Our starting design is a helical minibinder that sits with its third and fourth helices against the target, a bromodomain-containing protein from the rosids.

Here is the binder: SPELERLLRKVFKGNRAAIETAKALIAAGDREGLVRHMMEHAPEPTRGDAARVIQLHDEINAQ

And here is the target: MAEGCQKEIGEKRRPVVDVGTYGAEYTPATKRRRVGEVGLANILEGIVDALKDRVEVSYLFMKPVPKKEAPDYLDIIKRPMDLSTIRDKVRKMEYKDRNEFRHDMWQIAYNAHVYNDRRNPGIPPLADQLLELCDYLLMEKQESLSEAEAGI

A model of the two together, with the target as the first chain:
Amino acid sequence: MAEGCQKEIGEKRRPVVDVGTYGAEYTPATKRRRVGEVGLANILEGIVDALKDRVEVSYLFMKPVPKKEAPDYLDIIKRPMDLSTIRDKVRKMEYKDRNEFRHDMWQIAYNAHVYNDRRNPGIPPLADQLLELCDYLLMEKQESLSEAEAGI
Amino acid sequence: SPELERLLRKVFKGNRAAIETAKALIAAGDREGLVRHMMEHAPEPTRGDAARVIQLHDEINAQ
């Protein structure tokens, strides 16, 4: 009659075994999600670092547009974006998949076109090249990205 | 070209050695080297001026 006993059901037993313990703060699914989130963040940070190393297309997009240089920028650009902001979001694990990351990379190019098309026509092509390089790197890492994203 | 000369003088604040180095990098088609040179030796050029230097590099080296 093995049963019953299983049950101890417990009342006075805190541990129940620690049954509470075993589901309480840490489960296999939670551990896999954490591993997937760290894996995704590591891949995306490597992509950001590679983009920053290609300075000939990334130089102007590394930091927020300075207010002193473009005082009306925030009157026109509703969602500023740059590589330093993206890197901070990667480190905070704010991206759930590569598409959310790519959306912010796209935002850099969109903002560059909206603000600079008539002001500084040399800037939008550089932003397009940055996004193209980003897309190349995302494709290069597609299998590892898929593996990390599956654990989330 | 007169535009390139005026732009480089503006970007490098008249630093003749920096201007000549930039010209050599443009002539060599060394786009990455040109941008790194601006990062190290151009005292805070505007993004428009920096982008125009790169654009002129590309125009000169496309032919």
């Amino acid at each position: 009659m093995a049963e019953g006993c299983q049950k101890e059901i417990g009342e006075k037993r805190r541990p129940v075994v620690d049954v509470g313990t075993y589901g309480a703060e840490y489960t296999p699914a939670t551990k896999r999600r954490r591993v997937g989130e760290v894996g995704l963040a590591n891949i995306l940070e490597g992509i950001v670092d590679a983009l920053k190393d290609r300075v000939e297309v990334s130089y102007l997009f590394m930091k927020p547009v300075p207010k002193k240089e473009a005082p009306d920028y925030l009157d026109i650009i509703k969602r500023p974006m740059d590589l330093s902001t993206i890197r901070d979001k990667v480190r905070k694990m704010e991206y759930k998949d590569r598409n959310e990351f790519r959306h912010d990379m796209w935002q850099i190019a969109y903002n560059a076109h909206v603000y600079n098309d008539r002001r500084n026509p040399g800037i939008p092509p550089l932003a397009d090249q940055l996004l193209e390089l980003c897309d190349y790197l995302l494709m290069e890492k597609q299998e590892s990205l898929s593996e990390a994203e599956a654990g989330i | 070209s007169p535009e390139l000369e005026r732009l480089l003088r503006k970007v490098f604040k008249g630093n003749r050695a920096a201007i000549e180095t930039a010209k050599a990098l443009i002539a060599a088609g060394d786009r990455e080297g040109l941008v790194r040179h601006m990062m190290e030796h151009a005292p805070e050029p505007t993004r428009g001026d920096a982008a125009r230097v790169i654009q002129l590099h590309d125009e000169i080296n496309a032919q």

On the binder's third helix, V35, R36 and M39 gather around the target's V55, with V35 and M39 also reaching its Y59. The binder's R31 hydrogen-bonds to the target's Q129, while its E32 lies near the like-charged target residue E56. From the fourth helix, R47 meets the target's L60 and E69, A51 meets G122 and I123, and I54 rests on L126.

Every structure and outcome here comes from a prediction model, so real binding may differ. We compare each mutant with the baseline, the best design up to that point.

We begin with R31L, which gives a better predicted binder and becomes the baseline. The arginine's hydrogen bond to the target's Q129 goes, and leucine settles against the target's E56. Glutamate has a short nonpolar stem, and covering it may be worth more than a polar bond made by a long, flexible side chain.

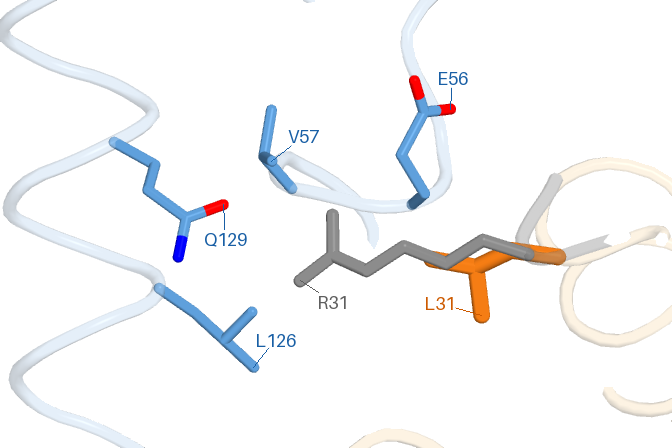
R31L near the target's E56 and Q129, with the old side chain gray, the new one orange and target residues blue. In every panel, a dashed line is a polar contact in that particular model; the text counts only contacts that most of the models share.

With A50F, on the fourth helix, we get a poorer predicted binder. Alanine only grazes the target's Y59 and L60, and phenylalanine leans on both. But the binder's V35 loses Y59, and its R47 loses a hydrogen bond to the target's K63 backbone, so the ring seems to displace useful contacts.

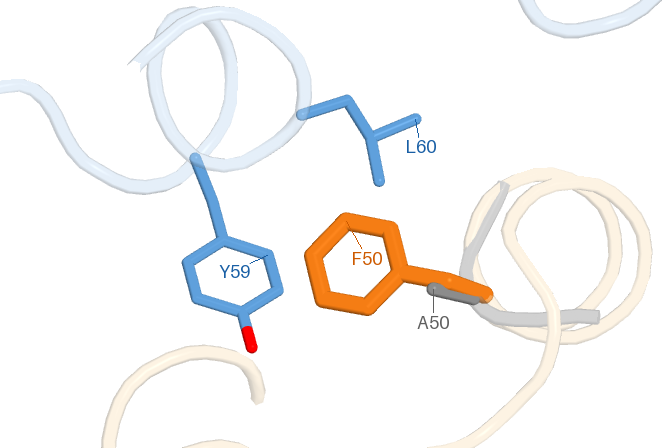
A50F with the target's Y59 and L60.

Next door, A51L makes a much poorer predicted binder. Alanine lies against the target's I123, and with leucine the complex cannot be placed reliably. The likely reason is that the helix comes too close here to fit a larger group.

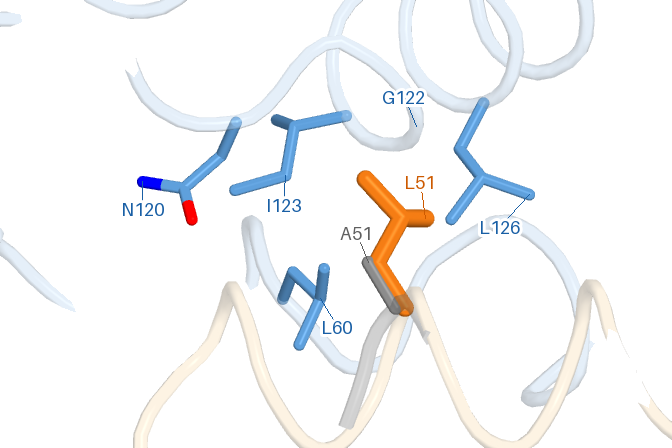
A51L, laid onto the baseline's pose, with the target's L60, G122 and I123.

M39K, on the third helix, is also a far poorer predicted binder. Methionine nestles among the target's V55, Y59 and M62, whereas the lysine mutant has no dependable docking position. Lysine is similarly long and flexible, but its charge is probably costly to bury in this hydrophobic patch.

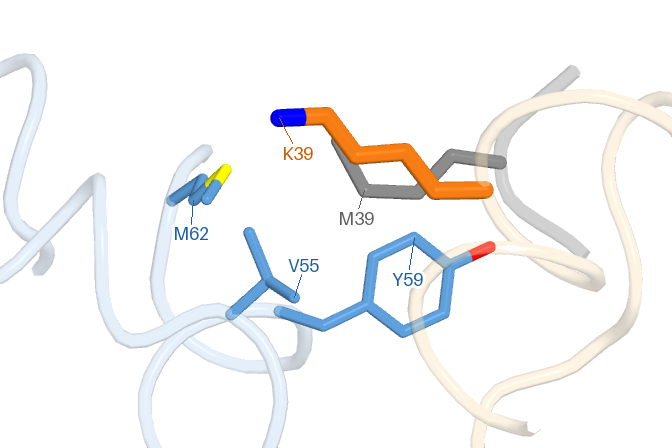
M39K with the target's V55, Y59 and M62.

The replacement R47M leaves us with a much poorer predicted binder. In the baseline, arginine hydrogen-bonds to the backbone of the target's L60 and K63, forms a salt bridge with E69, and lies along L60, V65 and E69. Methionine keeps that nonpolar contact, and its own backbone still bonds to E69. What disappears is the work of the charged tip, which suggests that the tip matters.

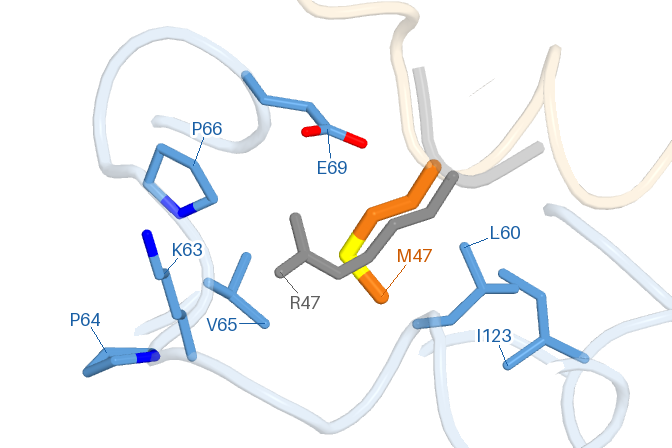
R47M with the target's L60, K63, V65 and E69.

Put glutamine there, R47Q, and the result is again a far poorer predicted binder. It still touches the target's L60 and bonds to its backbone, but loses K63, V65 and E69. A shorter, neutral hydrogen-bond donor apparently cannot span this loop.

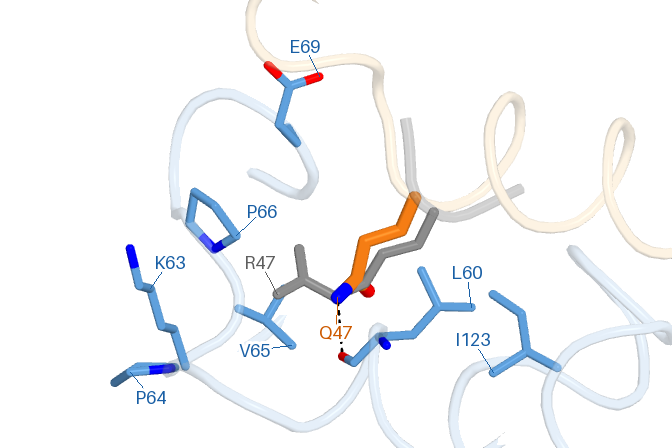
R47Q with the target's L60, K63, V65 and E69.

R47F yields a much poorer predicted binder too, with no trustworthy placement on the target. A phenyl ring has neither charge nor hydrogen-bond donors, which fits the idea that this site needs arginine's reach and polar tip together.

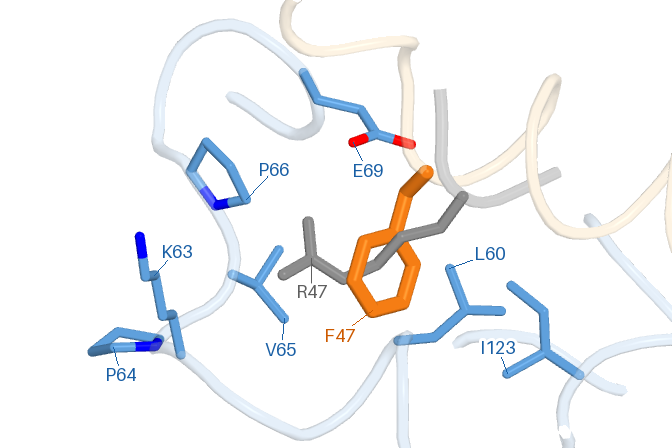
R47F with the target's L60, K63, V65 and E69.

Back on the third helix, L31N is a poorer predicted binder. Asparagine touches the target's E56 just as leucine does, and the binder's R47 even picks up the target's P66. The contacts don't explain the drop, though a polar amide may cover the glutamate's stem less favorably.

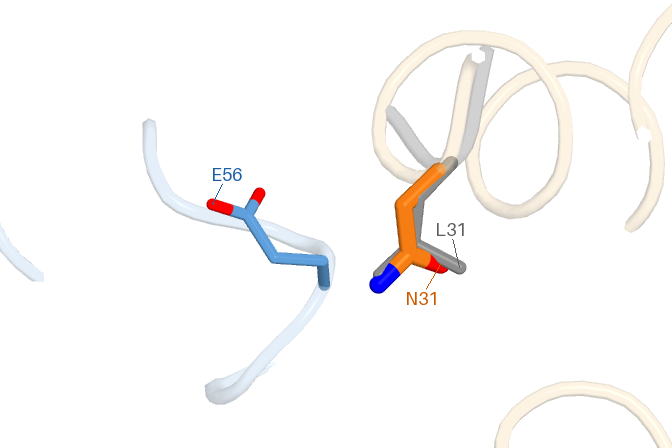
L31N beside the target's E56.

Trimming the fourth helix with I54V produces a poorer predicted binder. Isoleucine reaches the target's L126, while valine touches Y59 instead, and the binder's M39 loses its hold on that tyrosine. Removing one carbon seems enough to disturb the hydrophobic fit.

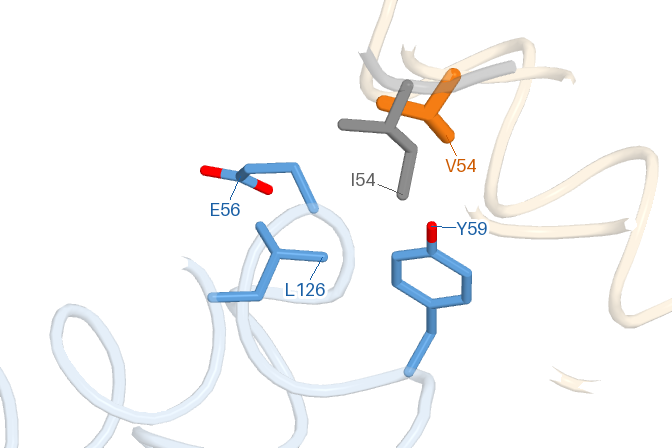
I54V with the target's Y59 and L126.

R36K keeps the positive charge and comes out a poorer predicted binder. Both side chains lie against the target's V55, but only arginine hydrogen-bonds to the backbone of its D53. Lysine's shorter reach and smaller tip may account for the difference.

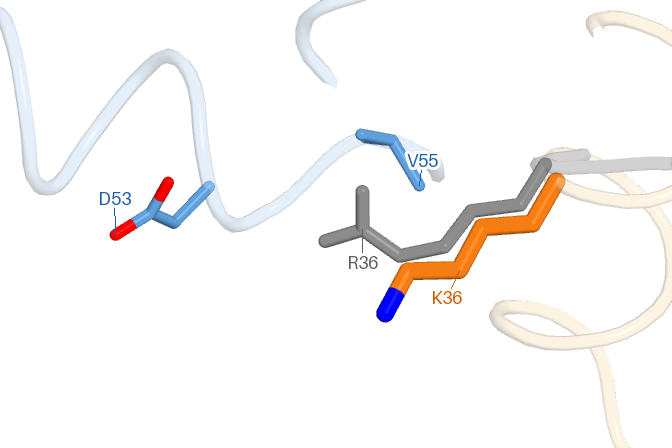
R36K with the target's D53 and V55.

For L31Y, we see a far poorer predicted binder. Where leucine sits against the target's E56, tyrosine leaves the arrangement of the two proteins uncertain. Taken with arginine and asparagine, this suggests a position suited to a medium-sized, nonpolar side chain.

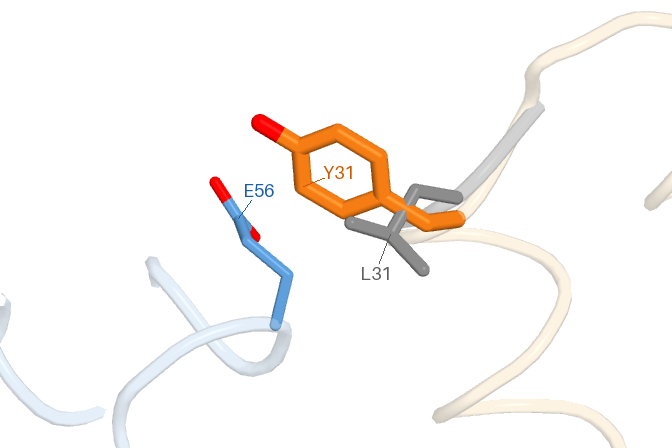
L31Y, laid onto the baseline's pose, beside the target's E56.

Now take D58F, on the fourth helix. It is a much better predicted binder, and the baseline now carries R31L/D58F. Aspartate has no lasting contact with the target, but phenylalanine lies against its G122 and L126. Glycine has no side chain, so a flat ring can come close while also covering the neighboring leucine.

The rest of the interface shifts as well. The binder's M38 gains the target's Y59, and its A51 and I54 gain L60. Meanwhile, V35 lets go of the target's E56, R36 loses its bond to D53, and R47's side chain no longer lies along E69. The benefit plausibly comes from both the ring and this reseating.

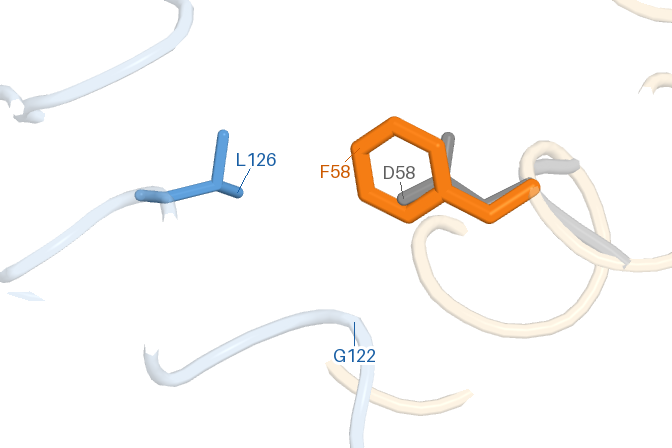
D58F, with the old binder laid onto the new pose, beside the target's G122 and L126.

Against this baseline, I54A is a far poorer predicted binder. Isoleucine now bridges the target's L60 and I123, and with alanine no reliable complex emerges. A methyl group is presumably too small to fill the space between them.

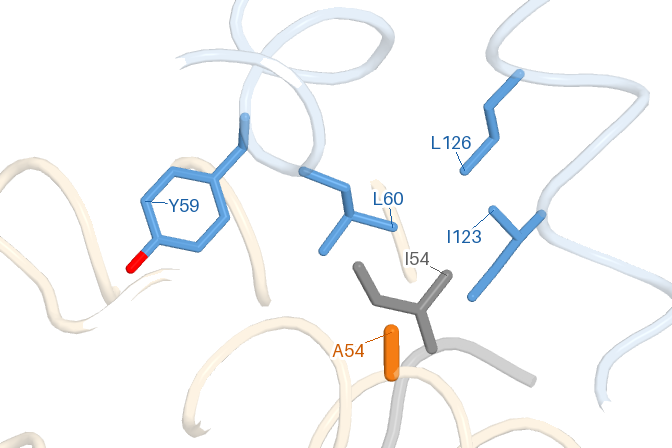
I54A with the target's L60, I123 and L126.

We return to A51L, this time with F58 present, and get a much poorer predicted binder. Leucine keeps alanine's contact with the target's L60 and adds I123. Other contacts appear, including the bond from the binder's R36 to the target's D53, but M38 loses the target's Y59, T46 loses E69, and R47 no longer rests on L60. As before, the extra bulk seems to upset a close fit.

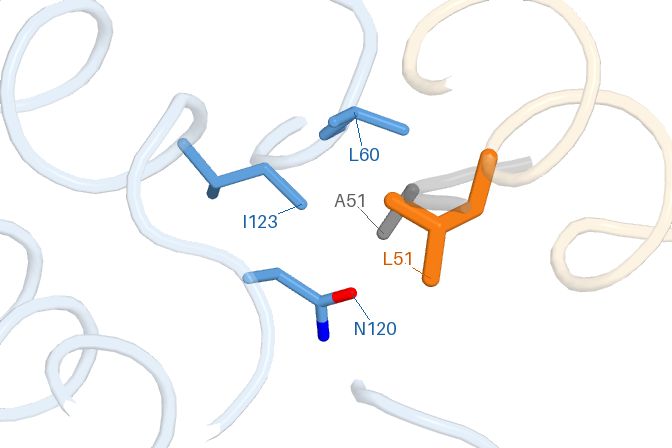
A51L with the target's L60, N120 and I123.

M39F gives a far poorer predicted binder. Methionine covers the target's V55 and Y59, and the ring trades V55 for M62. Farther away, the binder's R47 slips off the target's L60 and loses its bonds to the backbone of K63 and P64. A rigid ring here may shift the binder enough to loosen its grip on that loop.

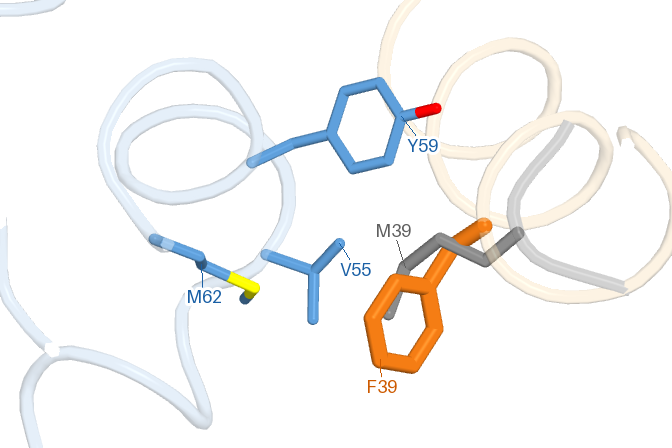
M39F with the target's V55, Y59 and M62.

With I54N, the mutant is a much poorer predicted binder. Asparagine hydrogen-bonds to the target's Y59 but gives up L60 and I123. The binder's A51 also loses L60, and its Q55 loses the target's P121 and G122. As with valine and alanine, a smaller side chain appears unable to supply isoleucine's nonpolar bulk, and the new bond does not compensate.

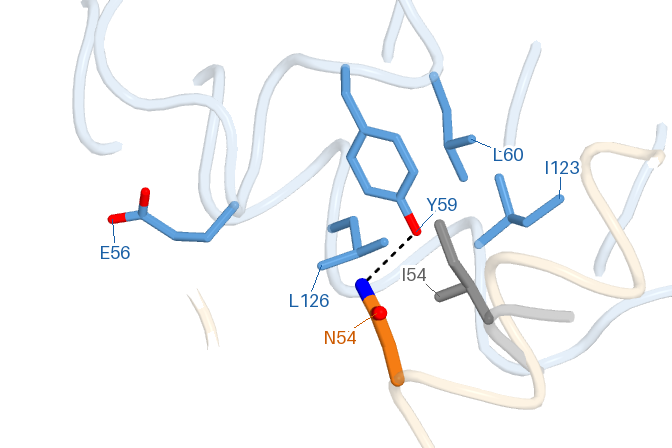
I54N with the target's Y59, L60 and I123.

M39L, a conservative replacement, makes a far poorer predicted binder. Leucine touches the target's V55 and Y59 just as methionine does, and the only contact lost is the bond from the binder's R47 to the target's P64 backbone. That hardly explains so large a drop. Alongside lysine and phenylalanine, it hints that this site needs a chain that is both uncharged and slender.

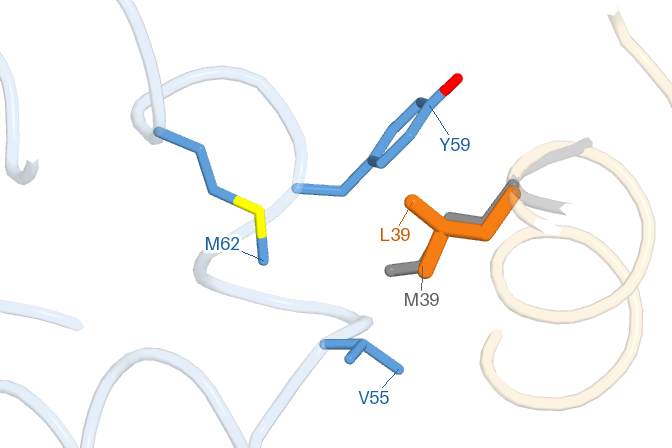
M39L with the target's V55, Y59 and M62.

So the best design overall is R31L/D58F, a much better predicted binder than the start, with a confidently modelled interface.

Its sequence is: SPELERLLRKVFKGNRAAIETAKALIAAGDLEGLVRHMMEHAPEPTRGDAARVIQLHFEINAQ

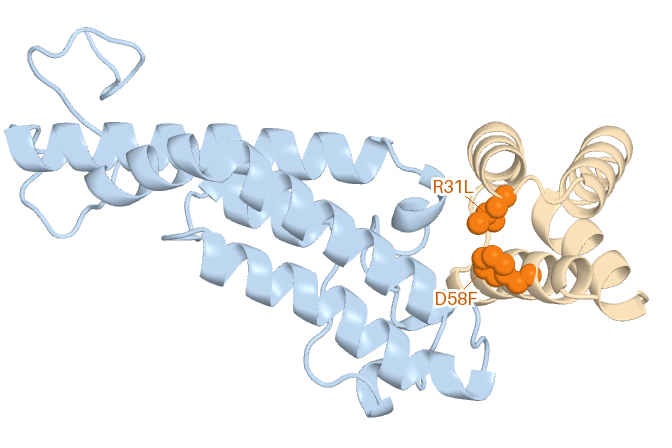
The whole final complex, with the target pale blue, the binder pale orange and the side chains that differ from the start as orange spheres.

What does this target want? The predictions favor well-fitted hydrophobic side chains on both helices. On the fourth, that means phenylalanine at 58 over the target's G122 and L126, isoleucine at 54 between its L60 and I123, and small alanines at 50 and 51. On the third, it means leucine at 31 against the target's E56 and methionine at 39 over its V55 and Y59, supported by the binder's V35 and M38.

For polar contacts, the predictions favor arginine at 47, bonding to the target's loop backbone at L60, K63 and P64. Arginine is also preferred to lysine at 36, though that comparison predates F58 and the loss of the D53 bond. The binder's R52 and Q55 add hydrogen bonds to the target's N120 and G122, but their importance is untested.

The predictions argue against extra bulk at 50 or 51, a polar or aromatic residue at 31, anything smaller at 54, and a charge, ring or branch at 39. They also argue against giving up the arginine at 47. Across this surface, a new contact seems to pay only when the rest of the interface can still sit well around it.